An antibody Fv against a Thiothrix type 11 methyltransferase

The starting design is an antibody Fv that rests both variable domains against methyltransferase type 11 from Thiothrix, whose sequence here may cover just one domain. All structures and binding effects are computed estimates that await experimental testing.

Target: MFYKTLYPLYRKTGASTYFRKRRFDLIREMLALTPGQRVLEVGCSSGIDFMQFADQYQVMGVDVRDVPKVCDFPFRQLNAKSLPWPDRHFDAVVSIGVLEHIQPIDTLCAVTAEIRRVAKRFCVIVPSNGTWIEPHTWVPWWQLRGQHTKPPCAFELNYFSDEAWLQFPGFLDAVTKRYWHVPGVQNLMILG

Starting design: VH: QVQLQQSGAELSKPGASVKMSCKASGYIFTFIRMHWIKQRPGQGLEWIGYIKPRLGKTEYNQNFKDKATLTADKSSSTAYMELSSLTSEDSAVYYCARSLQGLDYWGQGTTLTVSS VL: DIQLTQSPSSLAVSAGDNVTMSCKSSQSLLKEAYLEQFLAWYQQKPGQSPKLLIYWASTRESGVPDRFTGSGSGTDFTLTISRVQVEDLAIYYCHQSLKGNTFGGGTKLEIK

Backbone model:
Amino acid sequence: MFYKTLYPLYRKTGASTYFRKRRFDLIREMLALTPGQRVLEVGCSSGIDFMQFADQYQVMGVDVRDVPKVCDFPFRQLNAKSLPWPDRHFDAVVSIGVLEHIQPIDTLCAVTAEIRRVAKRFCVIVPSNGTWIEPHTWVPWWQLRGQHTKPPCAFELNYFSDEAWLQFPGFLDAVTKRYWHVPGVQNLMILG
Amino acid sequence: QVQLQQSGAELSKPGASVKMSCKASGYIFTFIRMHWIKQRPGQGLEWIGYIKPRLGKTEYNQNFKDKATLTADKSSSTAYMELSSLTSEDSAVYYCARSLQGLDYWGQGTTLTVSS
Amino acid sequence: DIQLTQSPSSLAVSAGDNVTMSCKSSQSLLKEAYLEQFLAWYQQKPGQSPKLLIYWASTRESGVPDRFTGSGSGTDFTLTISRVQVEDLAIYYCHQSLKGNTFGGGTKLEIK
């Protein structure tokens, strides 16, 4: 009911564009980005999230998937466990909705280390383990429900606590910030 | 599925102006730069400039900055090029092309003939 | 301004031959922010619009046969066509997009 009714309306009414803009502005503020800086997006998908950055910043995107691009900033298809740039090459690295999907844990460790390595600063956004609505299944209060409401094991997602995220090799000096992306959906920002 | 449809052939006199169009379909017009390229008969390709349709920002080849004006209409997904003060040197085929990771889709070209 | 010099200006080969053509730039085409070479190759068959073959010096565009290979870096770039087909008759242009945009003068390929 909820997913089938609200998600199409969310997309159709342009609400997703509004909340993406808010997230973009928050990322810019938290990273203190200035025009002309080098920005890498890890897990860029179609590139739509960073289109607004491309006018002000030197944006590069990477993704393991071969997804049709809608934006004209540069992309490379590669796995972020081994990034082909030198240490601190980018002024900022941003990753939105990617790290919660990465398996196995050794690969995730390598990805966090590479994000830290190539970035002067970084912002990683994942769903919070305290979110009221699970953003992949759109199930409300999913933490309190048993196996009946959890996604199948094919949806194995990394829902670590703030403290657990900060134990990953790339995040040892990071801080966390929680924010509500849309009503009911809370995200965790990991900032370094 | 991506298609760039250019306006038809033009016959003009010296000193006049002409405005040609490039209608985009099959992708989000405002997110991708549109370039314009000149090719005189039997000659190579010469870059005129591009427009970023989202903000209307342009960049021109210096040789064309007083000759060509690039505009875009977001509501109709159409890019325009106006050529002013026409001379016989402006007789050419003019292409529009979008720029993703290179100029991956080209229009069919608009032939301009400037004759006295 | 960045100048692109293509050589040879024309060549004629037999079907099945391998062909190499050169594009030389007056300046490095490395975009330091991305560490990519901002050079592309286009094919223009008689009476047709140009078609993208290679971008970033060596990345083949989708749908382009693997007998087309781009290589090079900095100021020196090559396009290689292995086992040339009759339908490869065209003029081939290199193009830089690092600073402004520049096309080379073209290399005309003829099949005997």

Binder residues carry H: or L: for the heavy or light chain, and target residues have no prefix. Numbering is sequential along each chain. The heavy chain covers the target loop from K69 to F73, with salt bridges from H:R33 to D72 and from H:R54 to D55 on a nearby helix. The light chain's CDR-L1 lies across the Q58–M60 strand and the W85–H89 loop. Each design is made from, and compared with, the best so far, called the reference.

The first design, H:I32->K, replaces a CDR-H1 isoleucine that rests against V70. The predicted outcome is a large loss of affinity. No reliable pose emerges, perhaps because a long, charged side chain suits this nonpolar contact poorly.

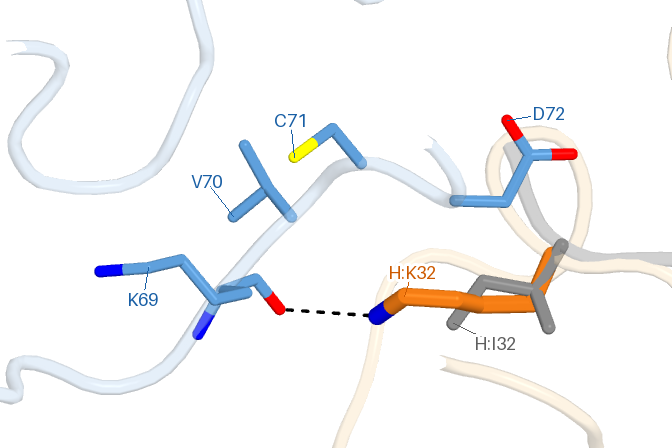
H:I32->K beside K69, V70, C71 and D72, with the old side chain gray, the new one orange and target residues blue. In every panel, a dashed line is a polar contact in that particular model; the description keeps to bonds found in a majority of the models.

L:Y34->I removes a tyrosine that nestles among Q58, V59, M60 and P74 and hydrogen-bonds to V59 and W85. Predicted engagement with the target fades sharply. The placement becomes uncertain, suggesting that a branched side chain cannot cover this patch as a flat ring does.

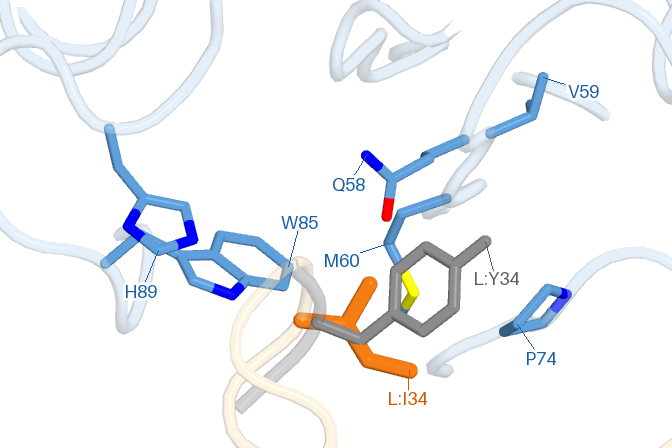
L:Y34->I with Q58, V59, M60, P74 and W85.

H:S99->R lengthens a CDR-H3 residue that only grazes D72. The complex is predicted to be tighter, and this design becomes the reference. The arginine also just brushes D72, while H:I32 gains contact with C71 and H:L100 leaves D72. Positive charge near the aspartate may help, although no new salt bridge appears.

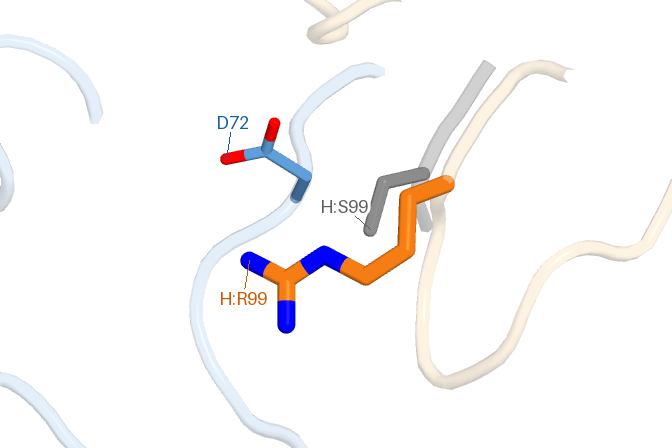
H:S99->R beside D72.

L:Y34->F takes the hydroxyl off the ring lying against Q58–M60 and P74. The variant is expected to fall short of the reference in binding. Phenylalanine keeps those contacts and the backbone bond to W85, while shifts elsewhere include H:F31 leaving M51. The hydroxyl may matter, but its initial bond to V59 is already absent from the reference, so the cause is unclear.

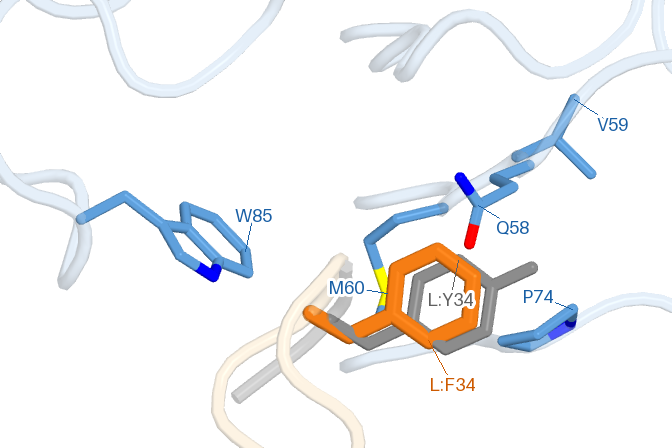
L:Y34->F with Q58, V59, M60, P74 and W85.

The next design combines H:I32->Y, H:L100->N and H:Q101->V. The original residues respectively touch V70 and C71, lean on K69, and hydrogen-bond to the F73 backbone. Predicted affinity drops steeply. No dependable pose is found. Added bulk, lost nonpolar surface and a missing hydrogen-bonding amide could each contribute.

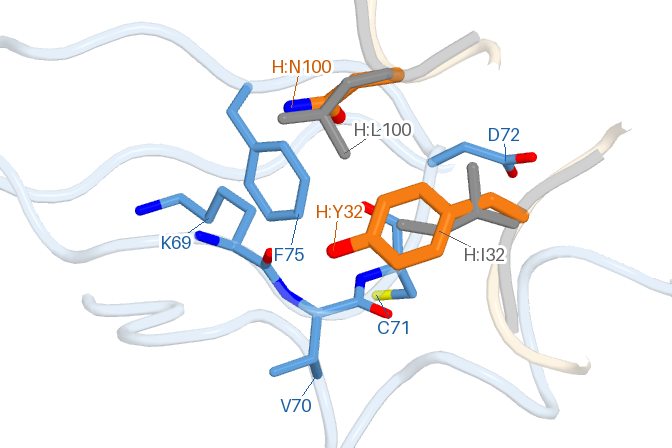
H:I32->Y and H:L100->N, overlaid on the earlier pose, near K69, V70, C71 and D72.

H:R99->Y and L:K31->L alter residues at the fringes of D72 and Q58, respectively. Modelled engagement weakens greatly, leaving no trustworthy pose. Both mutations remove positive charge, which may matter, but such faint contacts do not explain the result.

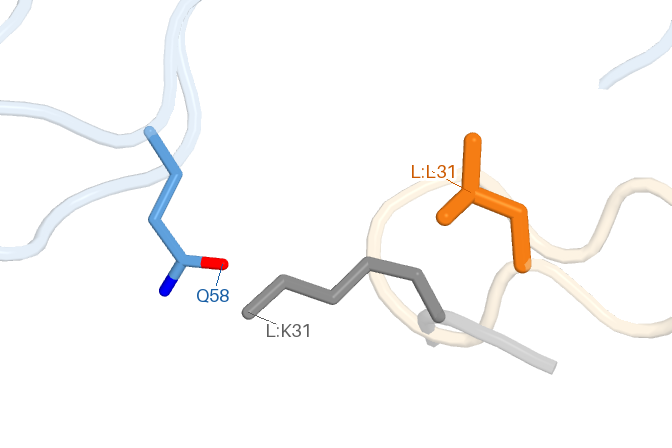
L:K31->L beside Q58.

L:L35->Y replaces the leucine seated against W85, P86 and H89. The complex is predicted to be far looser than with the reference. Its geometry is unresolved, and a larger, polar-tipped ring plausibly does not fit against this loop.

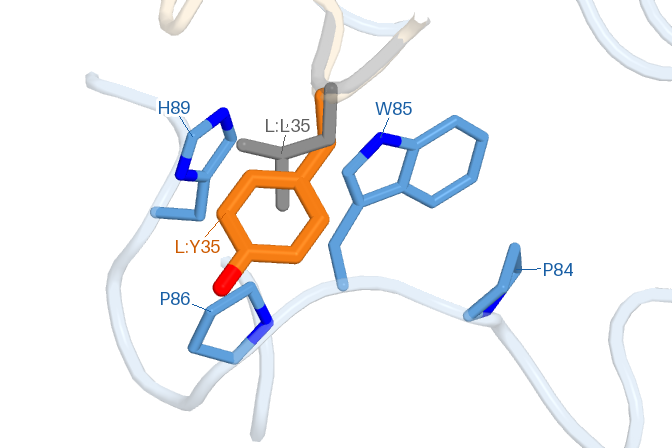
L:L35->Y with P84, W85, P86 and H89.

H:I32->L moves the branch point of the side chain touching V70 and C71. This variant is expected to bind less well than the reference. Leucine trades V70 for D72, and although H:R99 gains a salt bridge to D72, H:R33 loses its backbone hydrogen bond there and H:F31 leaves C71. Isoleucine's particular shape probably helps position its neighbors.

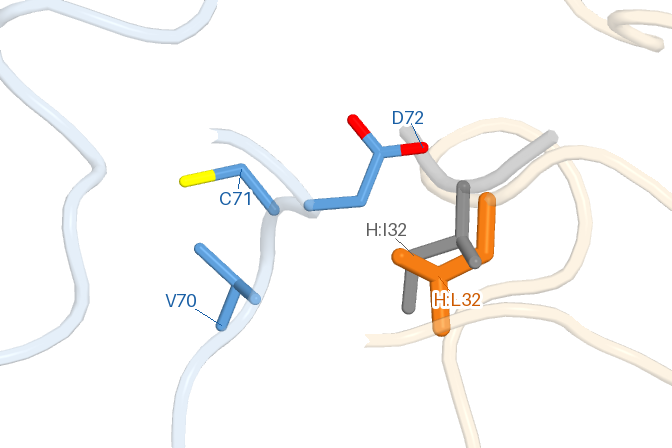
H:I32->L with V70, C71 and D72.

H:L100->R changes the leucine against K69, while L:Y34->F again changes the ring on the Q58–M60 strand. The prediction is a large loss of affinity. The ring keeps its contacts, but arginine merely skims D66, K69, D72 and F75, and both the H:I32 contact with V70 and the H:R54 bridge to D55 disappear. Since L:Y34->F alone costs less, the arginine probably adds to the loss, perhaps through repulsion from K69.

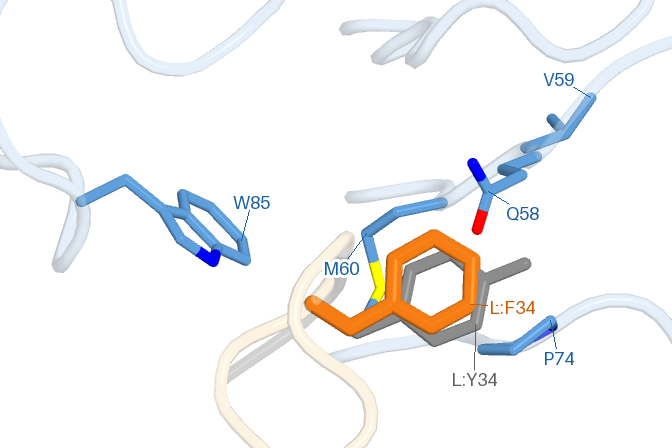
L:Y34->F with Q58, V59, M60, P74 and W85.

H:F31->L, H:I32->L and L:K31->N come together. The phenylalanine touches I48, M51, V70 and C71, the isoleucine shares V70 and C71, and the lysine grazes Q58. Computed engagement falls away sharply, with no credible pose. H:I32->L is unfavorable alone, and the other mutations may compound it.

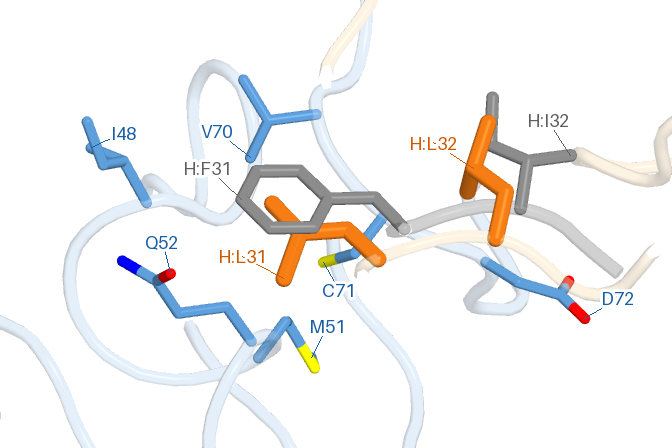
H:F31->L and H:I32->L with I48, M51, V70, C71 and D72.

H:I32->A trims the side chain against V70 and C71, while H:R54->K exchanges the salt-bridge partner of D55. A much looser complex is predicted. Alanine only brushes D72, and lysine lies near Q52 without bridging to D55. Both losses may count, and keeping a charge evidently need not preserve a salt bridge.

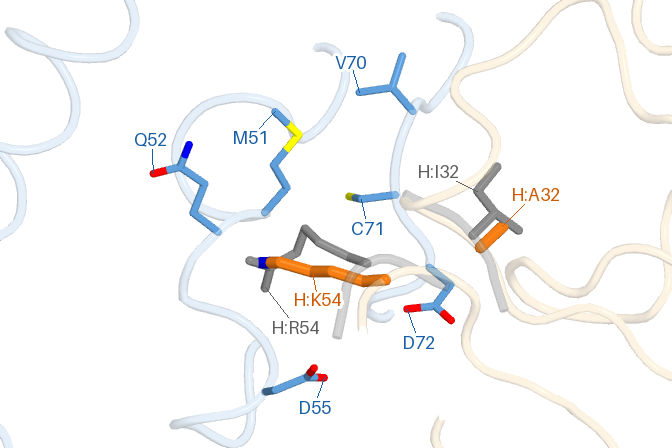
H:I32->A and H:R54->K with Q52, D55, V70, C71 and D72.

L:Y34->L and L:L35->N alter the adjacent residues covering Q58–M60, P74 and the W85–H89 loop. The variant is expected to bind far more weakly than the reference. It has no well-defined pose, consistent with losing both an aromatic face and a nonpolar neighbor.

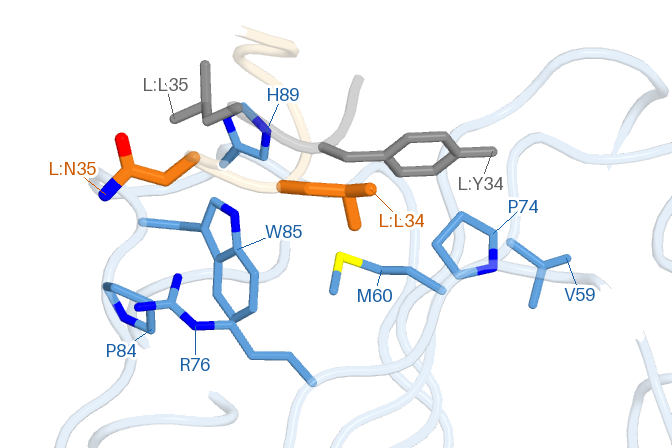
L:Y34->L and L:L35->N with V59, M60, P74, W85 and H89.

Another design joins H:I32->A, L:K31->V and L:E36->P, replacing residues that respectively contact V70 and C71, graze Q58, and form a salt bridge with R76. The predicted loss of affinity is large, and the binder cannot be placed reliably. Reduced packing, lost charges or a proline constraining CDR-L1 could be responsible.

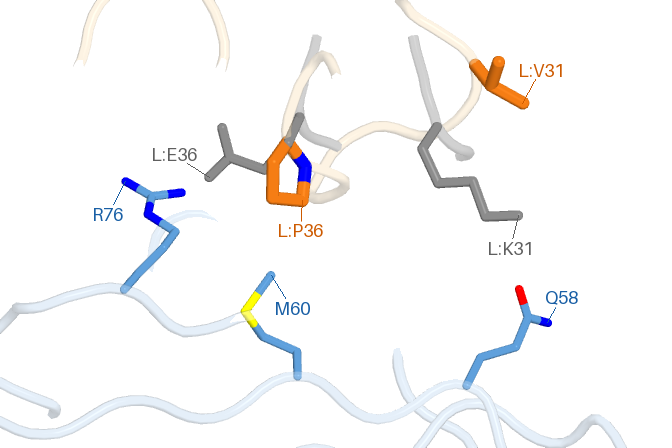
L:E36->P and L:K31->V, overlaid on the earlier pose, with Q58, M60 and R76.

H:I28->F changes a CDR-H1 residue with no consistent target contact in the reference, and H:L55->I changes a CDR-H2 residue at the edge of D55. Predicted engagement strengthens, making this the new reference. H:F28 reaches V70, while H:I55 stays peripheral. H:F31 leaves V70, meets Q52 and forms a backbone-to-backbone hydrogen bond with D72, which H:I32 now touches too. The added ring may reseat CDR-H1, though neither mutation is tested alone.

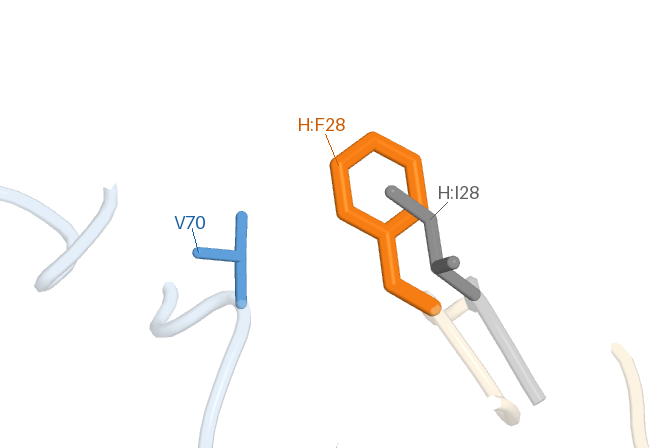
H:I28->F beside V70.

The next combination is H:F31->G, L:Y34->F and L:F38->Y. H:F31 touches M51, Q52 and C71 besides bonding to D72, L:Y34 covers its usual patch, and L:F38 has no lasting contact. The complex is predicted to be tighter, and all three mutations carry forward. Glycine keeps the backbone bond, L:F34 keeps the tyrosine's contacts, and L:Y38 skims P74. H:R33 now also rests against D72 and H:R54 against Q52, while H:I32 leaves V70. Removing the heavy-chain ring may let these arginines settle closer, but no single mutation can be credited.

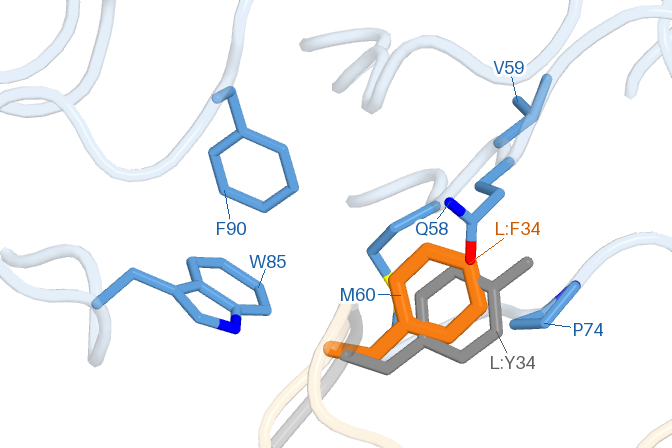
L:Y34->F with Q58, V59, M60, P74 and W85.

H:F28->P, H:Q101->N and L:E36->I follow. Here H:F28 touches M51 and V70, H:Q101 lies against P74 and F75 and bonds to the F75 backbone, and L:E36 pairs with R76. The variant is expected to bind about as well as the reference, which stays unchanged. Proline retains V70, asparagine retains the hydrogen bond, and isoleucine only brushes M60 and R76. H:I32 regains V70, possibly offsetting the lost contacts, and the R76 salt bridge appears dispensable in this setting.

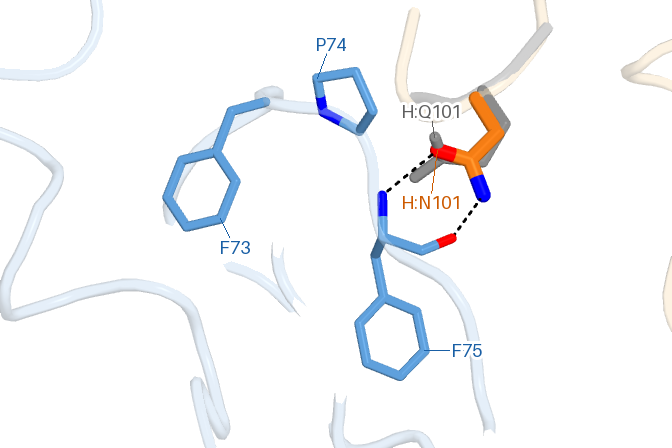
H:Q101->N with F73, P74 and F75.

H:I32->P replaces the isoleucine now resting against D72. The predicted outcome is a loss of affinity. Proline only grazes V70, the H:G31 backbone bond to D72 disappears, H:R54 leaves Q52 and H:Q101 leaves P74. Proline's constrained backbone probably disturbs the way CDR-H1 meets the target loop.

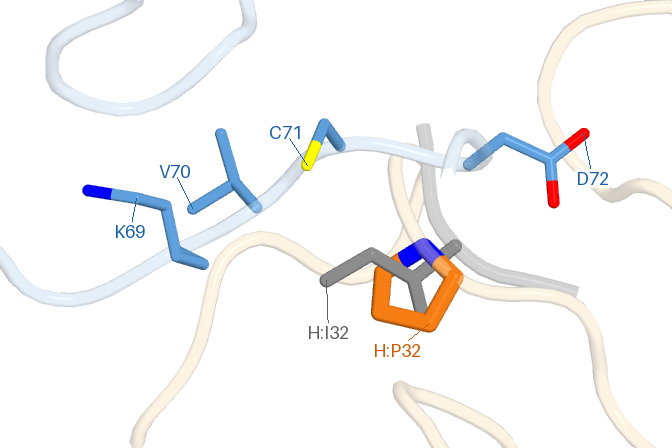
H:I32->P with K69, V70, C71 and D72.

The best design overall carries H:I28->F, H:F31->G, H:L55->I, H:S99->R, L:Y34->F and L:F38->Y. It is predicted to bind far better than the starting design, with a confidently modelled interface.

Final design: VH: QVQLQQSGAELSKPGASVKMSCKASGYFFTGIRMHWIKQRPGQGLEWIGYIKPRIGKTEYNQNFKDKATLTADKSSSTAYMELSSLTSEDSAVYYCARRLQGLDYWGQGTTLTVSS VL: DIQLTQSPSSLAVSAGDNVTMSCKSSQSLLKEAFLEQYLAWYQQKPGQSPKLLIYWASTRESGVPDRFTGSGSGTDFTLTISRVQVEDLAIYYCHQSLKGNTFGGGTKLEIK

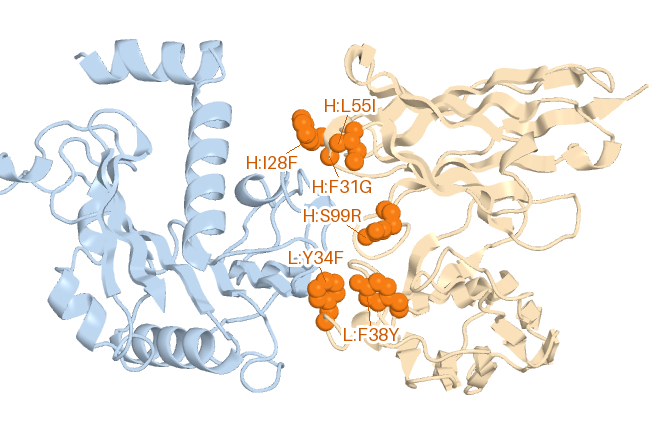
The final complex, with the target pale blue, the binder pale orange and side chains that differ from the start as orange spheres.

On the heavy chain, the predictions favor a close fit around D72, with a backbone hydrogen bond from H:G31, a salt bridge from H:R33 and arginine rather than serine at H:99. Isoleucine is preferred at H:32, where lysine, leucine and proline each lower predicted affinity. The best model also places H:F28 against M51 and V70, H:L100 against K69 and D72, and the H:Q101 amide at the F75 backbone. D55 pairs with H:K52 and H:R54, and arginine is the safer choice at H:54.

On the light chain, the predictions favor an aromatic ring at L:34 over Q58–M60 and P74, with phenylalanine faring well only alongside other mutations, and leucine at L:35 against W85, P86 and H89. Backbone bonds to W85 and H89 and the contact of L:W56 with P74–R76 persist in the best model, whereas the L:E36 salt bridge seems replaceable. The changes to avoid are aliphatic residues at L:34, tyrosine at L:35, substitutions at H:32 and, less certainly, positive charge at H:100.